# Side-chain replacements in a minibinder against a DUF3102 protein

An aspartate set between an arginine and a lysine, on a single helical face, is the most distinctive residue of the site examined here. It belongs to a DUF3102 domain-containing protein from Bacillales, and the sequence shown may be one domain of that protein.

Target sequence: MHRIGGGKMHEVMNLSNDINVITAEIKSYQQIAGQSIFEIGRRLRHVKENDLVHGQWTKWCEEEVDMDRTQADKFIMIAKELPNECTYTHLGFRALYEIATISPEERVKPHTIPSTGEEKTVNEMTVREVREVKKALKEKEKQLQQETEKRKRAEQETFAARKSEQLTRKQLEEREEQELQIIERE

The minibinder has 65 residues and forms two helices joined by a loop.

Starting sequence: MTKKEIVKAFDAGFSEMIFDLRRSFSNNNPGADEEEEAAFDEFIQELHDIHEARRAELVAYLASL

Computed backbone of the complex, before any changes:
Amino acid sequence: MHRIGGGKMHEVMNLSNDINVITAEIKSYQQIAGQSIFEIGRRLRHVKENDLVHGQWTKWCEEEVDMDRTQADKFIMIAKELPNECTYTHLGFRALYEIATISPEERVKPHTIPSTGEEKTVNEMTVREVREVKKALKEKEKQLQQETEKRKRAEQETFAARKSEQLTRKQLEEREEQELQIIERE
Amino acid sequence: MTKKEIVKAFDAGFSEMIFDLRRSFSNNNPGADEEEEAAFDEFIQELHDIHEARRAELVAYLASL
């Protein structure tokens, strides 16, 4: 007995045994879940930025939304940093947060995944792959900063040496001028 | 600046600082586990408490003028 015809409300949720139907349904719910993250973040951002709870942000979040301020921050960051939500709605909260912490300049570029060698955009990456790319970007920035500091020191040493040579040359020229003046008096 | 603009700037400056701290933590600690993230989040909670207290003092001061 699987069906309830009119009078009773015993519904049995019948799931398809067709893997293609189930896959499509799961993907649809993933899109809804992803979009919901952005809609929550946009609303939290709106309340905070317009002070709609008159400075009682933490109290309102905890008592009315059942969310601590730290979680609210993460939702807001996702909504603020990732304006093209259609690109990201298949991703879970953690992936969205990790992507949102990447600089806007780097988010729009494809990146090579160190462990696999594959080139992916951030919306195609797993959380682990995003973290790998972040680690690689941090190391690249560190190396660039070190090279910039080395070049700056070399330039400073060159300027100091050039200035010292100019001063020495000027002193020699002044001595030669003084010696000529002494000879000419005679 | 008006009183409302002063409070809005105070809130905006704090929000930008929090964003920068989260970006810095995430980028410098890409493999952080749940305990490390919880410790960072606790630090952020303390900053929010300080901000709310200083905000209340600022609002009260502005109202006294």

That aspartate is target D73, and its neighbours are R69 and K74. All structures and binding effects described here are computed, and none is measured. In each round, a script makes replacements in the baseline, meaning the best design so far, and the variant is compared with it.

## Round 1: A32P+R55I

Binder A32 lies in the loop and R55 in the second helix. Neither has assignable contacts, because the starting design cannot be placed reliably on the target. The variant probably scores below the baseline and is set aside. Proline restricts the backbone and isoleucine removes a charge, but placement remains too uncertain to implicate either.

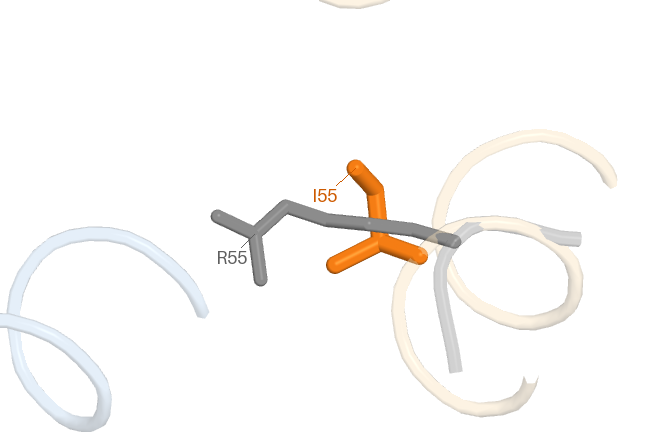
R55I, with no target residue near enough to draw; close-ups show old side chains in gray, new ones in orange and target residues in blue. In every panel, a dashed line is a polar contact in that particular model; only those that persist from model to model count as bonds in the text.

## Round 2: R22E+N28Y+Q45E

Binder R22 and N28 belong to the first helix and Q45 to the second, all without known partners. Predicted binding is probably weaker, and the baseline stands. The binder becomes more acidic, although no dependable contacts connect this to the result.

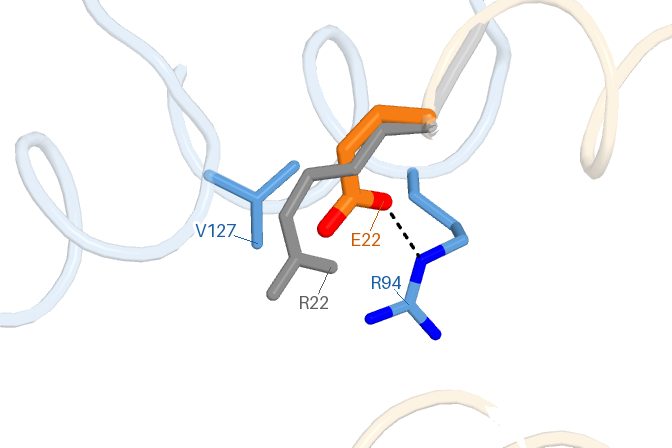
R22E in superimposed models, with target R94 and V127.

## Round 3: I18V+E52Q

These replacements shorten binder I18 in the first helix and neutralize E52 in the second. The variant is predicted to bind worse and is dropped. Its position is also unresolved, so a loss of packing cannot be distinguished from a loss of useful charge.

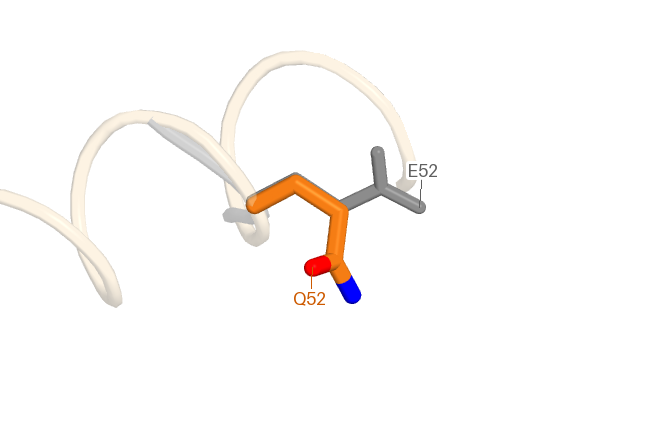
E52Q in superimposed models, with no target residue within drawing distance.

## Round 4: R23H+D49W

Two charged binder residues, R23 in the first helix and D49 in the second, give way to aromatic rings. Predicted binding is reduced, and neither is kept. The charges may be useful, but no trustworthy interface is available to show it.

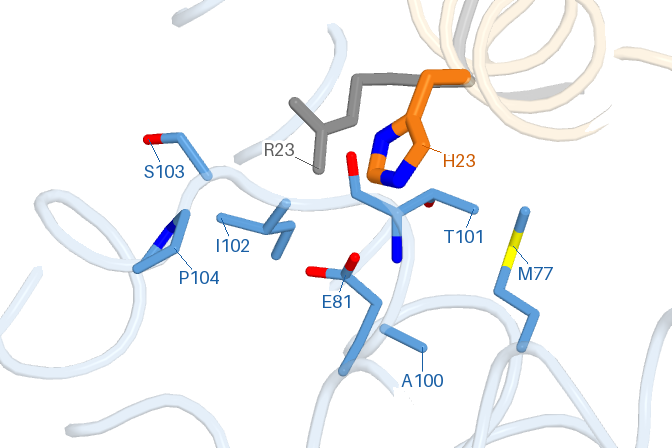
R23H, with target residues including M77, E81 and T101.

## Round 5: H48N+D49Y

In the binder's second helix, H48 becomes a small amide and the adjacent D49 a tyrosine. This pair is inferior by the score and is discarded. The variant finds no definite orientation, leaving the cause open.

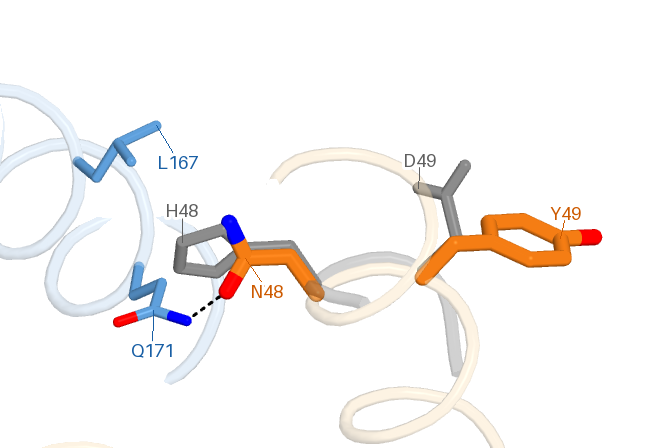
H48N+D49Y in superimposed models, with target L167 and Q171.

## Round 6: F19A+H48Y

Binder F19 loses its ring in the first helix, while H48 gains a larger one in the second. The variant scores below the starting design, which remains the baseline. Removing a large hydrophobic group could cost packing, but contacts are still undefined.

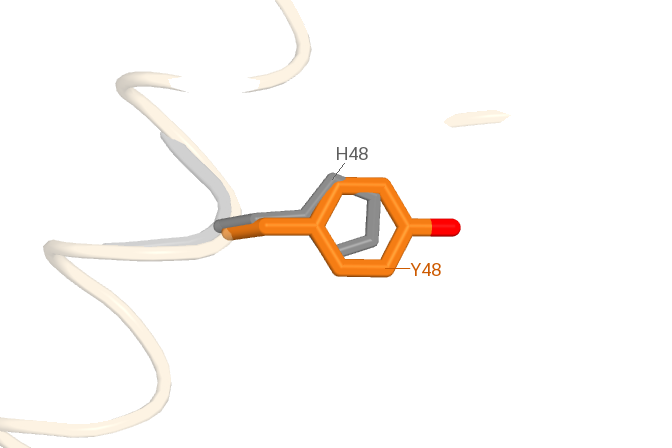
H48Y in superimposed models, with no target residue close enough to appear.

## Round 7: Q45N+H48Y

Binder Q45 and H48, about a turn apart in the second helix, have no established partners. With asparagine and tyrosine in their places, predicted binding is improved, and the variant becomes the baseline.

The binder now adopts a well-defined position. Its N45 hydrogen-bonds to target R69 through both backbone and side chain. Its Y48 hydrogen-bonds to target K48 and D73 and rests against W57, R69 and D73. Tyrosine plausibly suits this charged patch by combining a packing surface with a hydroxyl that donates and accepts hydrogen bonds. It did not suffice alongside F19A, however, which suggests that binder F19, N45 or both also matter.

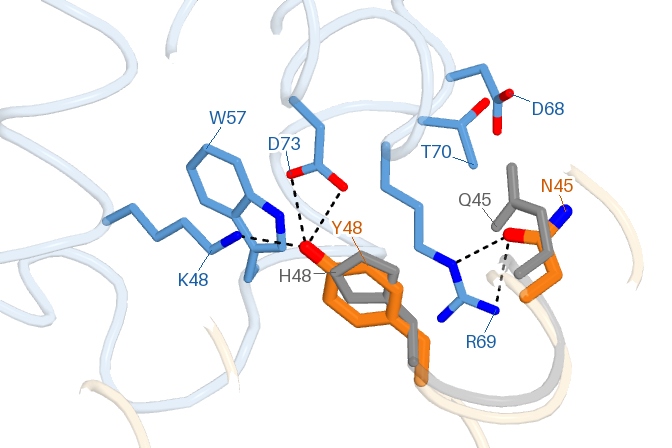
Q45N+H48Y, with target K48, W57, R69 and D73.

## Round 8: F19K+R22E+R23Q

In the first helix, binder F19 lies against target D73, I76, M77 and K80. Binder R22 forms a salt bridge with target D73 and touches T70, K74 and M77, while binder R23 pairs with target E81 and touches T101. Predicted binding is far weaker after their replacement, so all three stay. The variant has no reliable placement, probably reflecting some combination of lysine on a hydrophobic patch, glutamate beside target D73 and the lost pairing with E81.

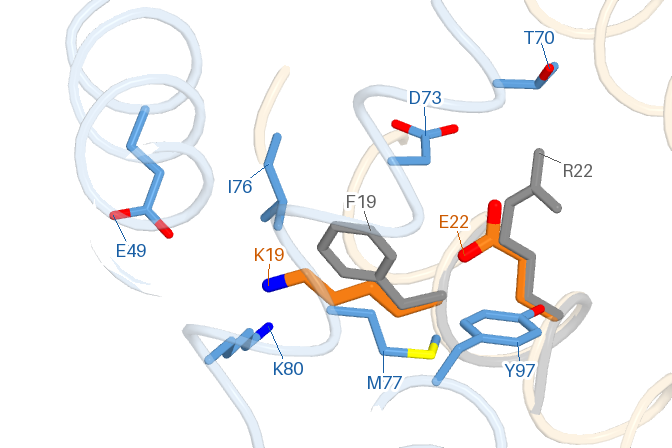
F19K+R22E in superimposed models, with target residues including D73, I76, M77 and K80.

## Round 9: E16I+R55T

Binder E16, in the first helix, forms a salt bridge with target K80, as binder R55 does with target D51. The variant is predicted to bind worse and is not retained. Neither new side chain holds a steady contact. Binder D11 moves away from the like-charged target D51, but binder R23 approaches target R107. Losing the two bridges is a likely cause, though their shares are unknown.

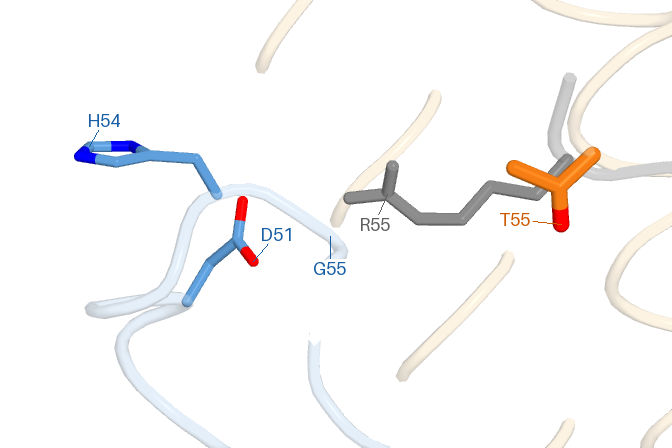
R55T, with target D51, H54 and G55.

## Round 10: S15D+L21A

Within the first helix, binder S15 only grazes target K48, and binder L21 has no persistent target contact. The variant scores far above the baseline and succeeds it.

Binder D15 now lies against target K48 and forms a salt bridge with it, while binder A21 remains out of contact. Elsewhere, binder R22 gains packing with target Y97, and binder E16 loses its bridge to target K80. Giving the lysine an acidic partner is the most direct explanation, although an indirect effect of L21A cannot be excluded.

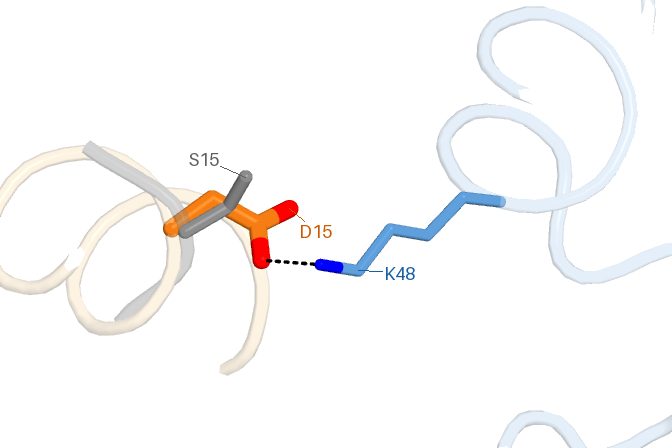
S15D, with target K48.

## Round 11: N28Y+P30T

At the end of the first helix, the backbone of binder N28 hydrogen-bonds to target K138. Binder P30, in the loop, makes a backbone hydrogen bond to target R131 and touches R131 and K135. Predicted binding is reduced, leaving the baseline in place.

Binder Y28 keeps its bond and adds packing against target K138. Binder T30 meets target K134 and K135 but loses R131, and binder R23 again nears target R107. Proline's rigidity may help present the loop to this helix.

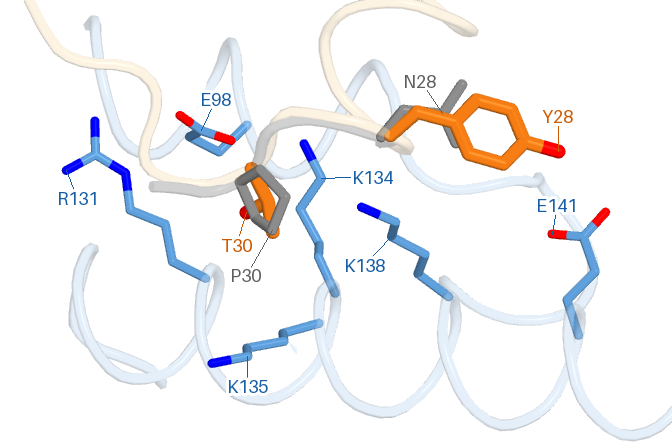
N28Y+P30T, with target R131, K134, K135 and K138.

## Round 12: K3A+R22M+I44Q

Binder K3, early in the first helix, makes no lasting target contact. Binder R22 lies against target M77, Y97 and the like-charged K74, and binder I44, in the second helix, touches target T70. The variant is superior by the score, and all three replacements are carried forward.

Binder M22 fits against target D73, K74, M77 and Y97. Binder Q44 still touches target T70 and adds a hydrogen bond to D73. Binder A3 stays unengaged, and F19 loses contact with target K80. Both relief of charge repulsion and the new bond may contribute. Unlike the glutamate tried earlier, methionine removes the positive charge without placing a negative one near target D73.

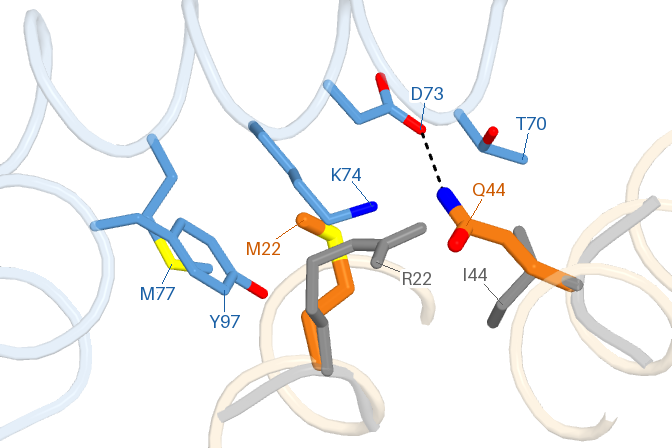
R22M+I44Q, with target T70, D73, K74, M77 and Y97.

## Round 13: E37R+D41A+E52L

Along the second helix, binder E37, D41 and E52 form salt bridges with target R94, K74 and R69, respectively. Binder D41 also touches target T70, and binder E52 hydrogen-bonds to target T58. The variant is predicted to bind far worse and is rejected. It no longer settles in a definite position, presumably because three acids facing a basic surface are gone, one with its charge reversed.

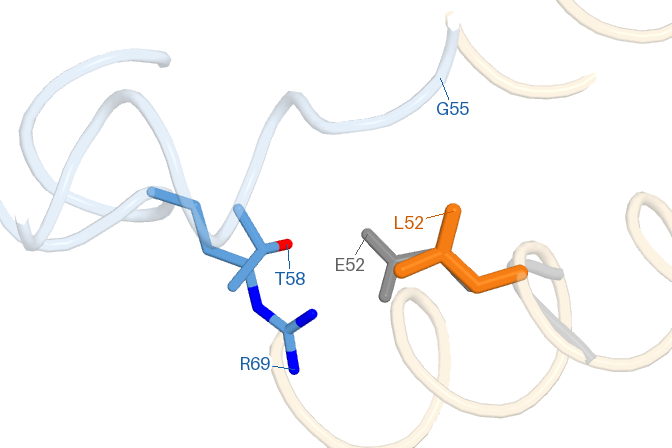
E52L in superimposed models, with target G55, T58 and R69.

## Round 14: N45S+D49E

Binder N45 and D49 both engage target R69, through hydrogen bonds and a salt bridge, respectively. The variant scores far below the baseline and is abandoned.

Binder S45 preserves the hydrogen bonds, but binder E49 hardly reaches the arginine. The bridges from binder D41 to target K74 and from binder E52 to target R69 also disappear, although binder Y48 gains contact with target W57. With the charge unchanged, side-chain length appears to matter to this network.

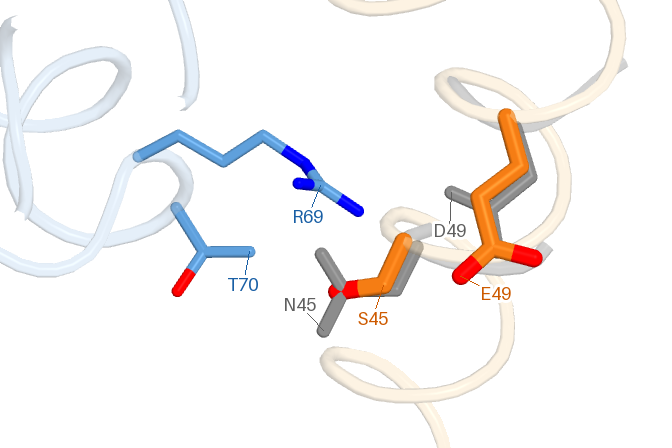
N45S+D49E, with target R69 and T70.

## Round 15: N45Q+Y48H

This round restores two starting residues. Binder N45 bonds to target R69, while binder Y48 bonds to target K48 and D73 and lies against both, as well as R69. Predicted binding is greatly reduced, so the baseline holds.

Binder Q45 keeps the bonds to target R69 and touches T70, which binder D41 ceases to contact. Binder H48 packs with target R69 and bonds to D73 but misses K48. Histidine's shorter reach is a plausible cause, though the two replacements are again tested together.

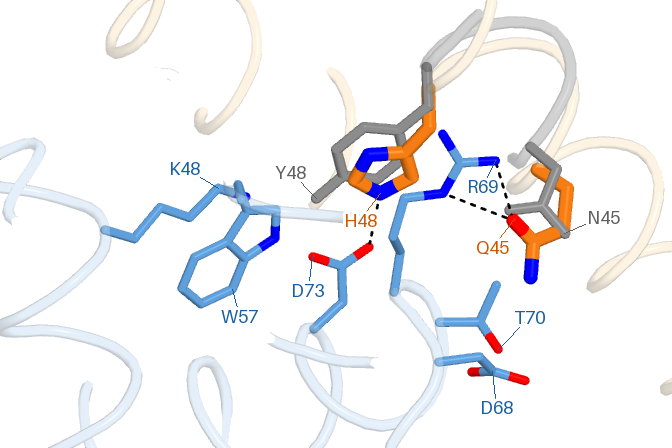
N45Q+Y48H, with target K48, R69, T70 and D73.

## Round 16: N28W+E37W+D41T

Binder N28 bonds through its backbone to target K138, and binder E37 and D41 pair with target R94 and K74. The variant is far inferior by the score and is not adopted.

Binder W28 keeps the backbone bond and leans on target K138 and K142. Binder W37, T41 and Y48 touch target Y97, T70 and W57, respectively. Both salt bridges are lost, and the added packing apparently cannot compensate.

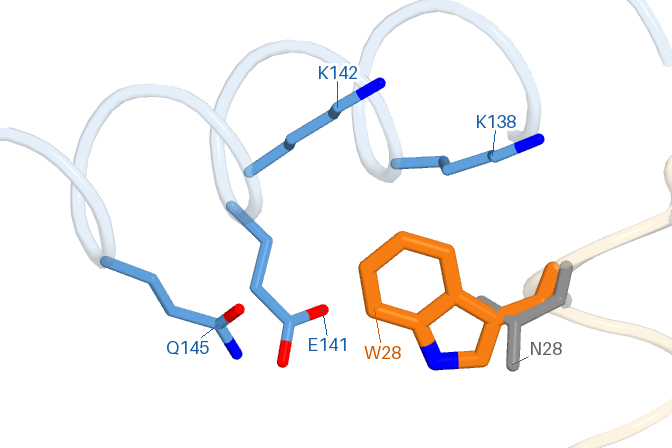
N28W, with target K138, E141, K142 and Q145.

## The resulting design and the target's preferences

The best design is that of round 12, which carries K3A+S15D+L21A+R22M+I44Q+Q45N+H48Y. It is predicted to bind far better than the start, with a confidently modelled interface.

Final sequence: MTAKEIVKAFDAGFDEMIFDAMRSFSNNNPGADEEEEAAFDEFQNELYDIHEARRAELVAYLASL

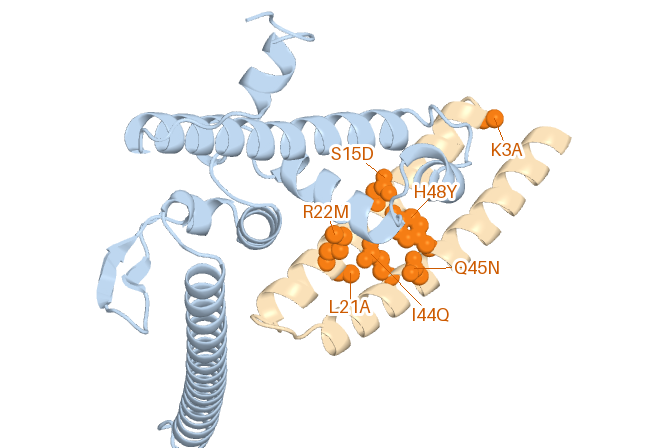
The final complex, with the target pale blue, the binder pale orange and side chains that differ from the start as orange spheres.

At the centre of the interface, the predictions favor uncharged side chains around target D73. Hydrophobic F19 and M22 of the binder cover target M77 and reach I76 and Y97, respectively. Binder Q44 and Y48 hydrogen-bond to target D73, the tyrosine also reaching K48, and binder N45 bonds to target R69.

Around this centre, they favor complementary charges: binder D15, E37 and D41 opposite target K48, R94 and K74; binder D49 and E52 around target R69; and binder R23 and R55 opposite target E81 and D51. Near the loop, binder N28 and P30 meet target K138, R131 and K135. Binder S26 and N27 add hydrogen bonds around target T101, although neither is varied here.

Because every round combines replacements, these preferences apply most securely to groups of residues. The predictions argue against charging the hydrophobic pair, stripping acids from the second helix, trading salt bridges for aromatic bulk, and resizing the side chains that now surround target R69, even when the replacement looks conservative.